Side-chain swaps in a minibinder against a MIP18 family-like protein

The target was a MIP18 family-like domain-containing protein from the TACK group, possibly represented here by a single domain.

Target sequence: MSQQTKIDKEEIKKRVIEEVLKKVSDPEIPISVWDLGLVYDVDVTDDGVVKIKMTLTSPACPAGGQILWQIVNMAKQIPGVKDVDIDLTFDPPWTPFKMKEEGRKKYKELFGYDIVEEYKAKYGSEEGYLRAMGYID

Starting binder sequence: MRVRLRGPLSGRQLRAMFLSFLPFLKEVLKKGDDDDDDDDDDDEIEELREFFRVILKAFEKRLDKEDAEELRALYDEVEQ

All structures and binding outcomes below are computed predictions, with no experimental measurement behind them.

1. For binding to the target, L48F + I55Q was predicted to be highly detrimental. In the starting design, the first incumbent, both residues lay in the binder's second helix, L48 resting against target W69 and I55 grazing target L68. The variant could not be placed reliably on the target. A bulkier ring or a polar amide may have disturbed this hydrophobic contact.

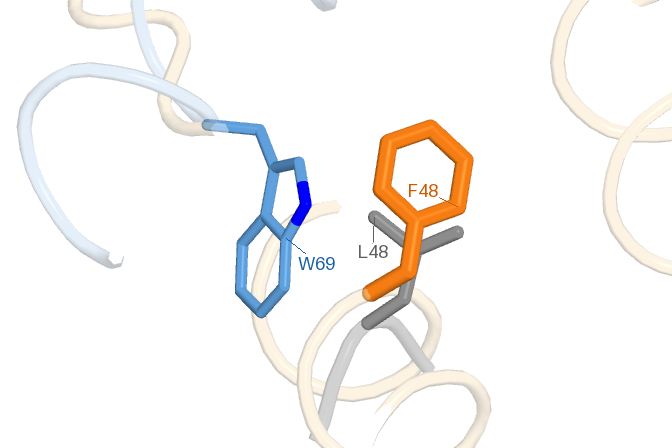
L48F beside target W69, with the variant laid onto the incumbent's pose (old side chain gray, new orange, target residues blue). These views use one predicted model apiece and draw its polar contacts as dashes; the discussion ignores those that don't recur across predictions.

2. L9E + F21Y + F24H appeared very damaging to predicted binding. Binder loop residue L9 had covered target P59 and F90, while in the first helix F21 met target G64, G65 and L68, and F24 met target G65, Q66 and W69. No dependable complex emerged. Each swap brought polarity to a largely nonpolar contact, plausibly making burial costlier.

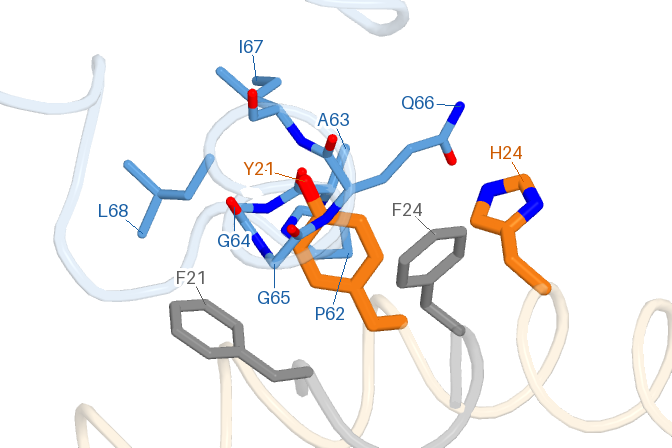
F21Y and F24H near target G64, G65, Q66 and L68, overlaid on the incumbent's pose.

3. With L5Y + R6M + F24L, modelled recognition of the target deteriorated sharply. On the binder's strand, L5 had packed against target L88, and R6 had lain over target D87 and T89 while its backbone bonded to L88 and F90. The binding mode became uncertain. Enlarging position 5, removing a positive charge near an aspartate and losing the ring at 24 were all possible causes.

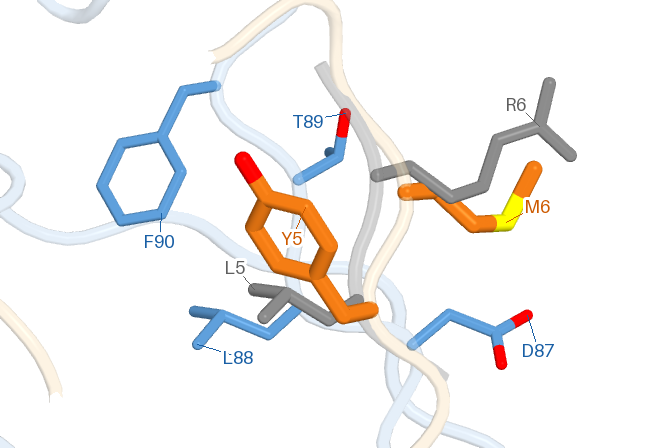
R6M and L5Y beside target D87, L88, T89 and F90.

4. In the model, V3E + E47K rendered the binder far less sticky toward the target. Strand residue V3 had only brushed target I86, and E47 in the second helix had leaned on target W69. The variant found no convincing position. Glutamate is a poor neighbour for isoleucine and less suited to a strand than valine, although the charge reversal at 47 might also have mattered.

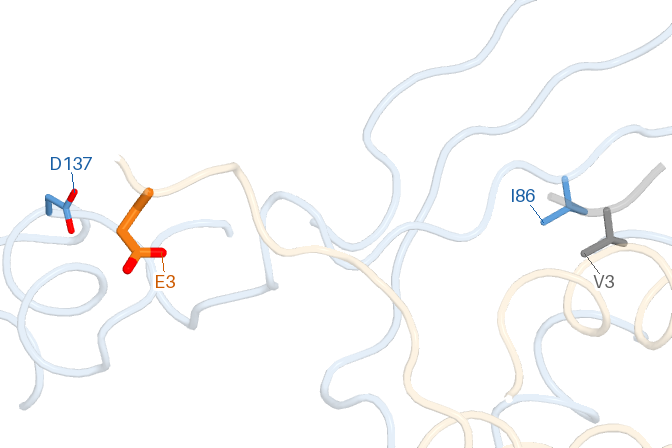
V3E with target I86 and D137, overlaid on the incumbent's pose.

5. For predicted binding, F21L + E47W + F51I was strongly detrimental. Binder F51, in the second helix, had packed against target L68 and W69, adjoining the contacts of F21 and E47. The complex could no longer be modelled with confidence. Both phenylalanines gave way to smaller aliphatic residues, suggesting that hydrophobicity without their broad rings might not suffice, though the added tryptophan confounded this reading.

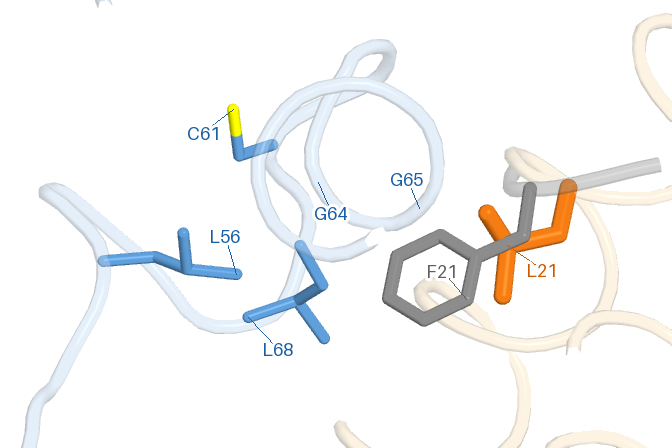
F21L among target L56, C61, G64, G65 and L68.

6. P8H + E47W appeared markedly harmful to computed binding. Binder loop residue P8 had skimmed target F90 and D91, whereas histidine skimmed only D91. W47 reached target L68 and V72 as well as W69, and binder Q13, S20 and F21 gained packing on target P59, A60 and L56, respectively. However, binder L48 and F51 lost W69, and R2 stopped packing on target D85. The new indole may have displaced better-fitting partners of W69.

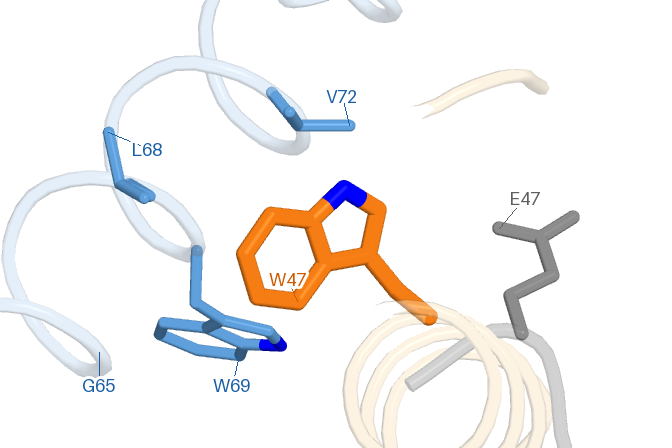
E47W with target G65, L68, W69 and V72, the old binder laid onto the new pose.

7. Once R6Y + M17F was made, predicted recognition fell steeply. Binder Y6 retained the arginine's packing and backbone bonds. In the first helix, F17 kept the methionine's contacts with target P59 and F90 and added L56 and L88, while binder E47 lost target W69. The contacts did not readily explain so large a decline, though the loss of positive charge beside target D87 may have contributed.

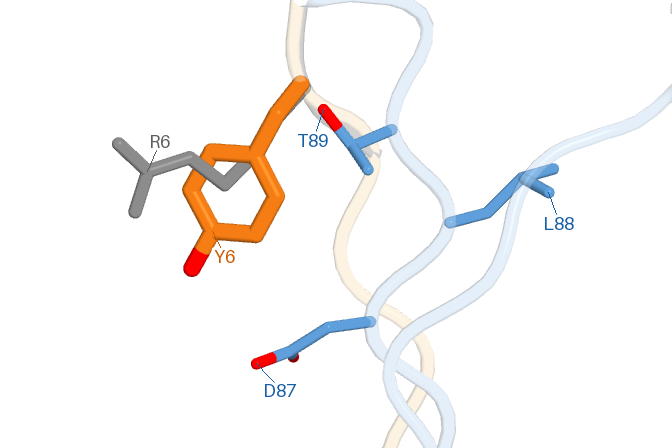
R6Y beside target D87, L88 and T89.

8. M17W + S20F + F24R left the binder much less sticky in the prediction. All three sites lay in the first helix, where S20 had hydrogen-bonded to the backbone of target C61. No trustworthy arrangement was found. Phenylalanine could not supply that bond, tryptophan may have crowded target P59 and F90, and arginine put a charge where a ring had met target W69.

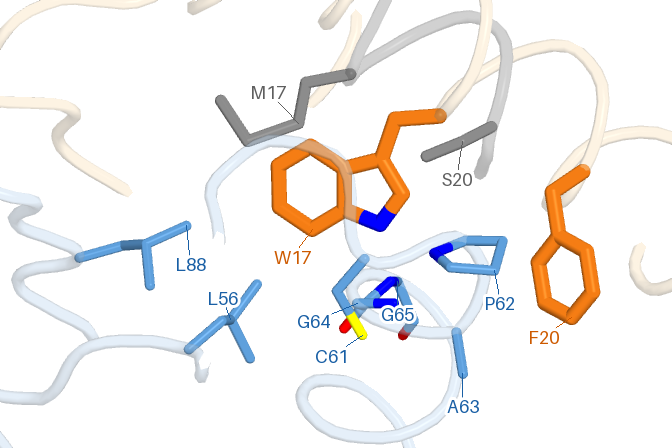
M17W and S20F near target L56, C61, P62, G64 and L88.

9. For binding to the target, P8K + L9V was computed to be very unfavorable. In the binder's loop, K8 retained only a glancing contact with target D91 and formed no salt bridge. V9 still packed against target F90 but no longer reached P59. Leucine's extra length probably let it span both rings, although removing the proline may also have loosened the loop.

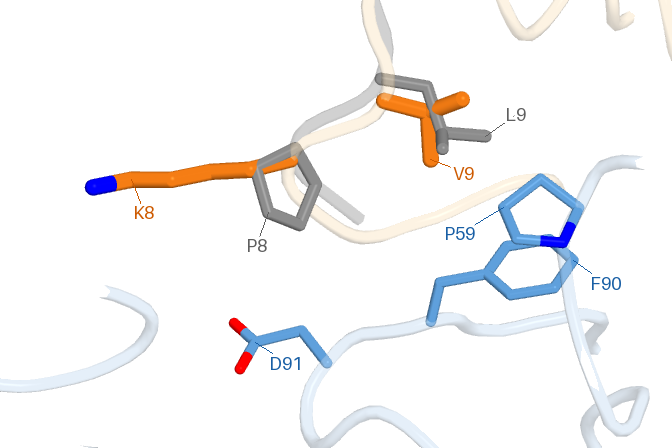
L9V and P8K beside target P59, F90 and D91.

10. R6T + S20W + F51D appeared severely detrimental to modelled binding. The swaps shortened the binder side chain over target D87 and T89, removed the hydroxyl bonded to target C61, and introduced a carboxylate where F51 had met target L68 and W69. The variant's placement was unreliable. Burying that charge would be costly, but its effect was not isolated.

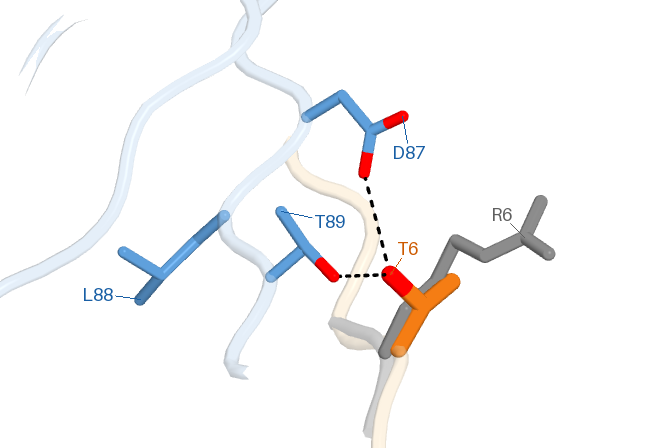
R6T beside target D87, L88 and T89.

11. With R4A + F24L, predicted recognition deteriorated, though less than in the preceding rounds. On the binder's strand, A4 preserved the backbone bonds to target I86 and L88, which need no particular side chain. L24 only grazed target G65, Q66 and W69, where phenylalanine had packed closely. This looser fit was a likely cause, although losing the arginine could have contributed.

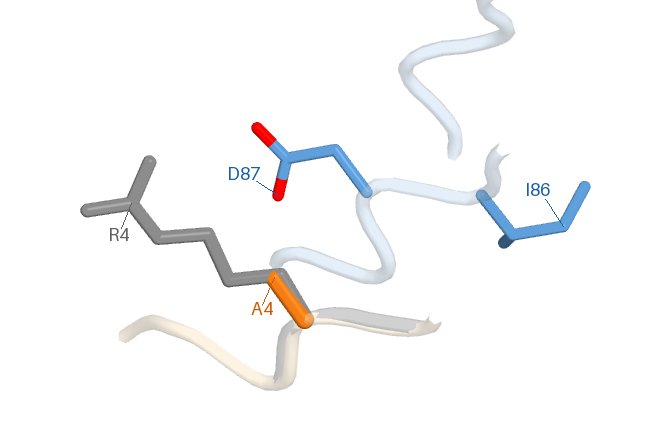
R4A beside target I86 and D87.

12. G7D + L48R made the modelled binder far less sticky. G7, in the binder's loop, had passed lightly by target T89, F90 and D91, and L48 had supported target W69. No credible docking remained. Aspartate may have restricted the loop or repelled D91, while arginine brought charge into a hydrophobic contact.

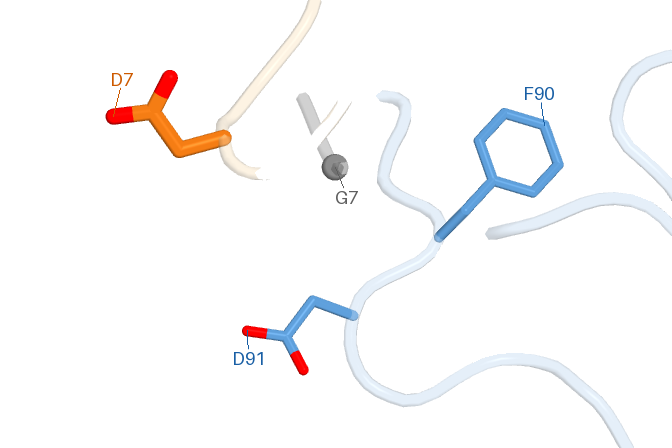
G7D near target F90 and D91.

13. For predicted binding, R2K + S20F + F21S was highly detrimental. Binder strand residue R2 had packed and hydrogen-bonded with target D85 and paired its backbone with I86. The variant's position was left unresolved. Lysine conserved the charge, so suspicion fell more on the ring added at 20 and on the ring removed from target G64, G65 and L68.

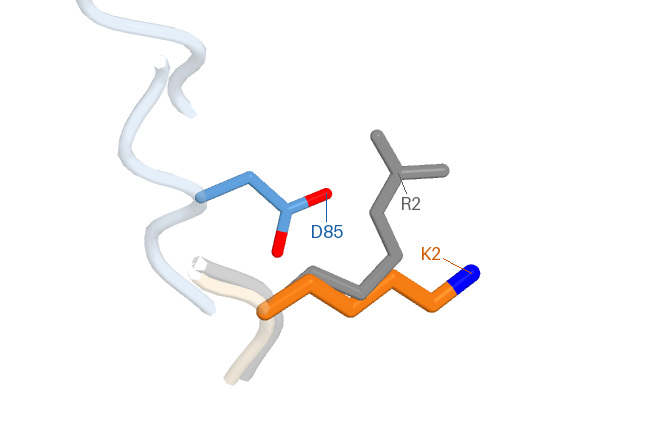
R2K beside target D85.

14. L9E + F24I appeared very costly to computed binding. A carboxylate again replaced the binder leucine against target P59 and F90, and a branched side chain replaced the ring against target G65, Q66 and W69. The prediction settled on no firm pose. Isoleucine is also less favorable in a helix than leucine, but either swap could have been responsible.

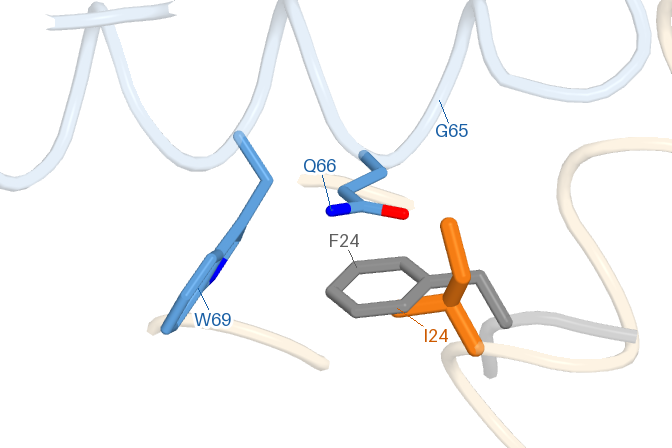
F24I beside target G65, Q66 and W69.

15. Following L5M + L48Q, modelled recognition worsened greatly. Binder M5 still packed against target L88 and Q48 against target W69, so the contacts alone did not explain the result. A polar amide may have been a poorer partner for the indole, or the flexible methionine a poorer support for the strand.

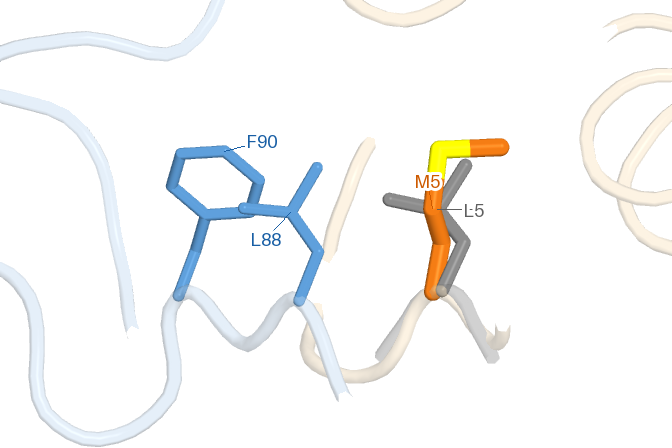
L5M beside target L88 and F90.

16. M1A + L5W + S20I was predicted to render the binder much less sticky. The binder's N-terminal M1 had packed against target V72 and made a hydrogen bond with D83. No well-defined complex was obtained. Alanine offered less packing surface, tryptophan may have been too large beside target L88, and isoleucine could not hydrogen-bond to target C61 as serine had.

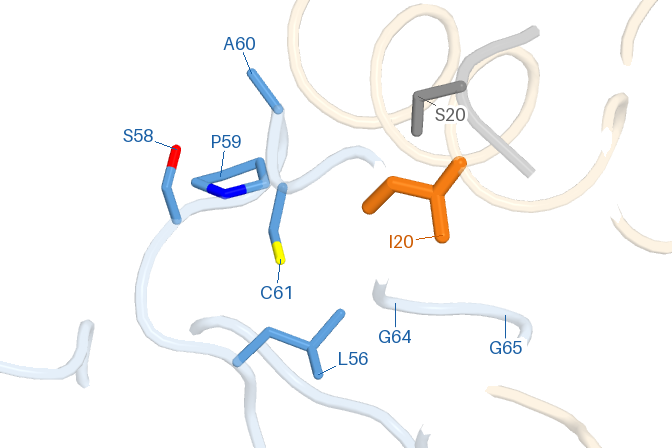
S20I near target P59, A60, C61 and G64.

17. For binding to the target, M1P + L5V was predicted to be beneficial. Binder P1 kept the packing on target V72 but lost the bond to D83, and V5 made only slight contact with target L88. Binder R2 exchanged its hydrogen bond with target D85 for backbone pairing with V84, and R4 gained a salt bridge to target D87. Strand-favoring valine and rigid proline may have helped seat the binder's strand, consistent with the poor showing of variants bearing larger residues at 5. Both swaps were carried forward in the new incumbent.

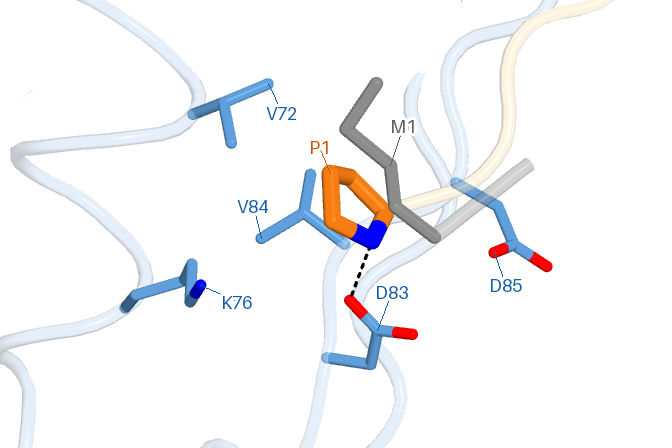
M1P near target V72, K76, D83, V84 and D85.

18. R2K + A16N + S20R appeared beneficial to predicted binding relative to that new incumbent. Binder K2 restored a hydrogen bond with target D85, keeping the packing there and the backbone pairing with I86 but not V84. Position 16, in the first helix, had no persistent target contact before or after. R20 traded serine's bond to target C61 for packing on A60 and P62. Its flexible chain may have followed this loop as phenylalanine, tryptophan and isoleucine could not, though no swap could be credited alone. All three were kept.

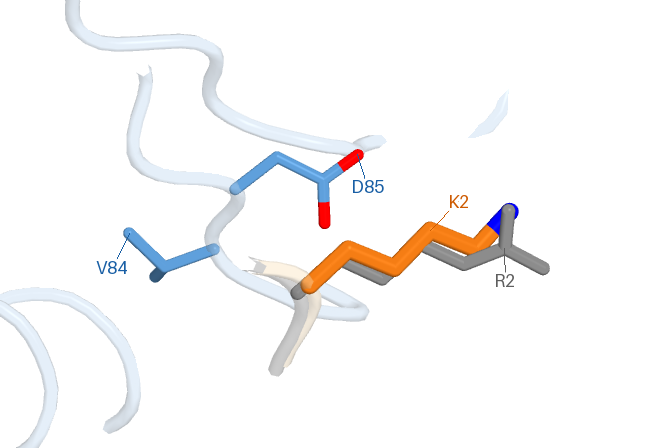
R2K beside target V84 and D85.

The best design overall carried M1P + R2K + L5V + A16N + S20R. It was predicted to bind far better than the starting design, with a confidently modelled interface.

Final binder sequence: PKVRVRGPLSGRQLRNMFLRFLPFLKEVLKKGDDDDDDDDDDDEIEELREFFRVILKAFEKRLDKEDAEELRALYDEVEQ

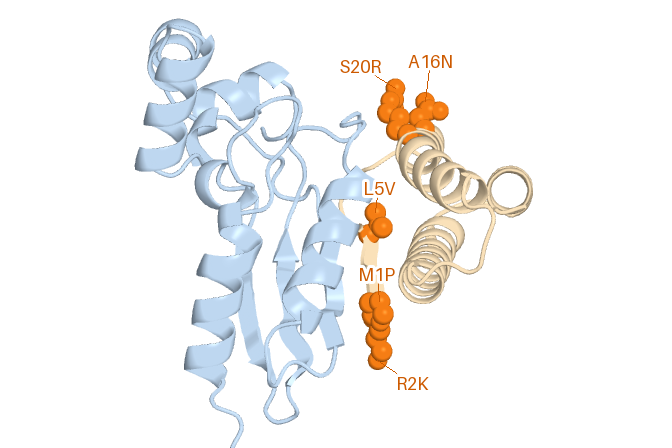
The final complex, with the target pale blue, the binder pale orange and side chains that differ from the start as orange spheres.

The predictions favored a binder whose strand paired, through the backbones of positions 2, 4 and 6, with target I86, L88 and F90. Positive side chains suited the aspartates along this edge: in the final model, binder K2 lay against target D85 and R6 formed a salt bridge with target D87. Compact valine at 5, introduced alongside proline at 1, fared better than methionine or aromatic residues.

Elsewhere the target mainly favored well-fitted hydrophobic groups. Binder L9 and M17 covered target P59 and F90, and the long, flexible R20 lay along target A60 and P62. The ring of binder F21 packed against target L56, G64, G65 and L68, while binder F24, E47, L48 and F51 surrounded target W69, with F51 also reaching L68 and V72.

Because swaps always came in groups, the cautions remain inferences. The predictions argued against replacing the phenylalanines at binder positions 21, 24 and 51, introducing charge or polarity at 9 or 48, shortening 9, removing the charge at 6, and placing large rings at 5, 17, 20 or 47, even where these added contacts.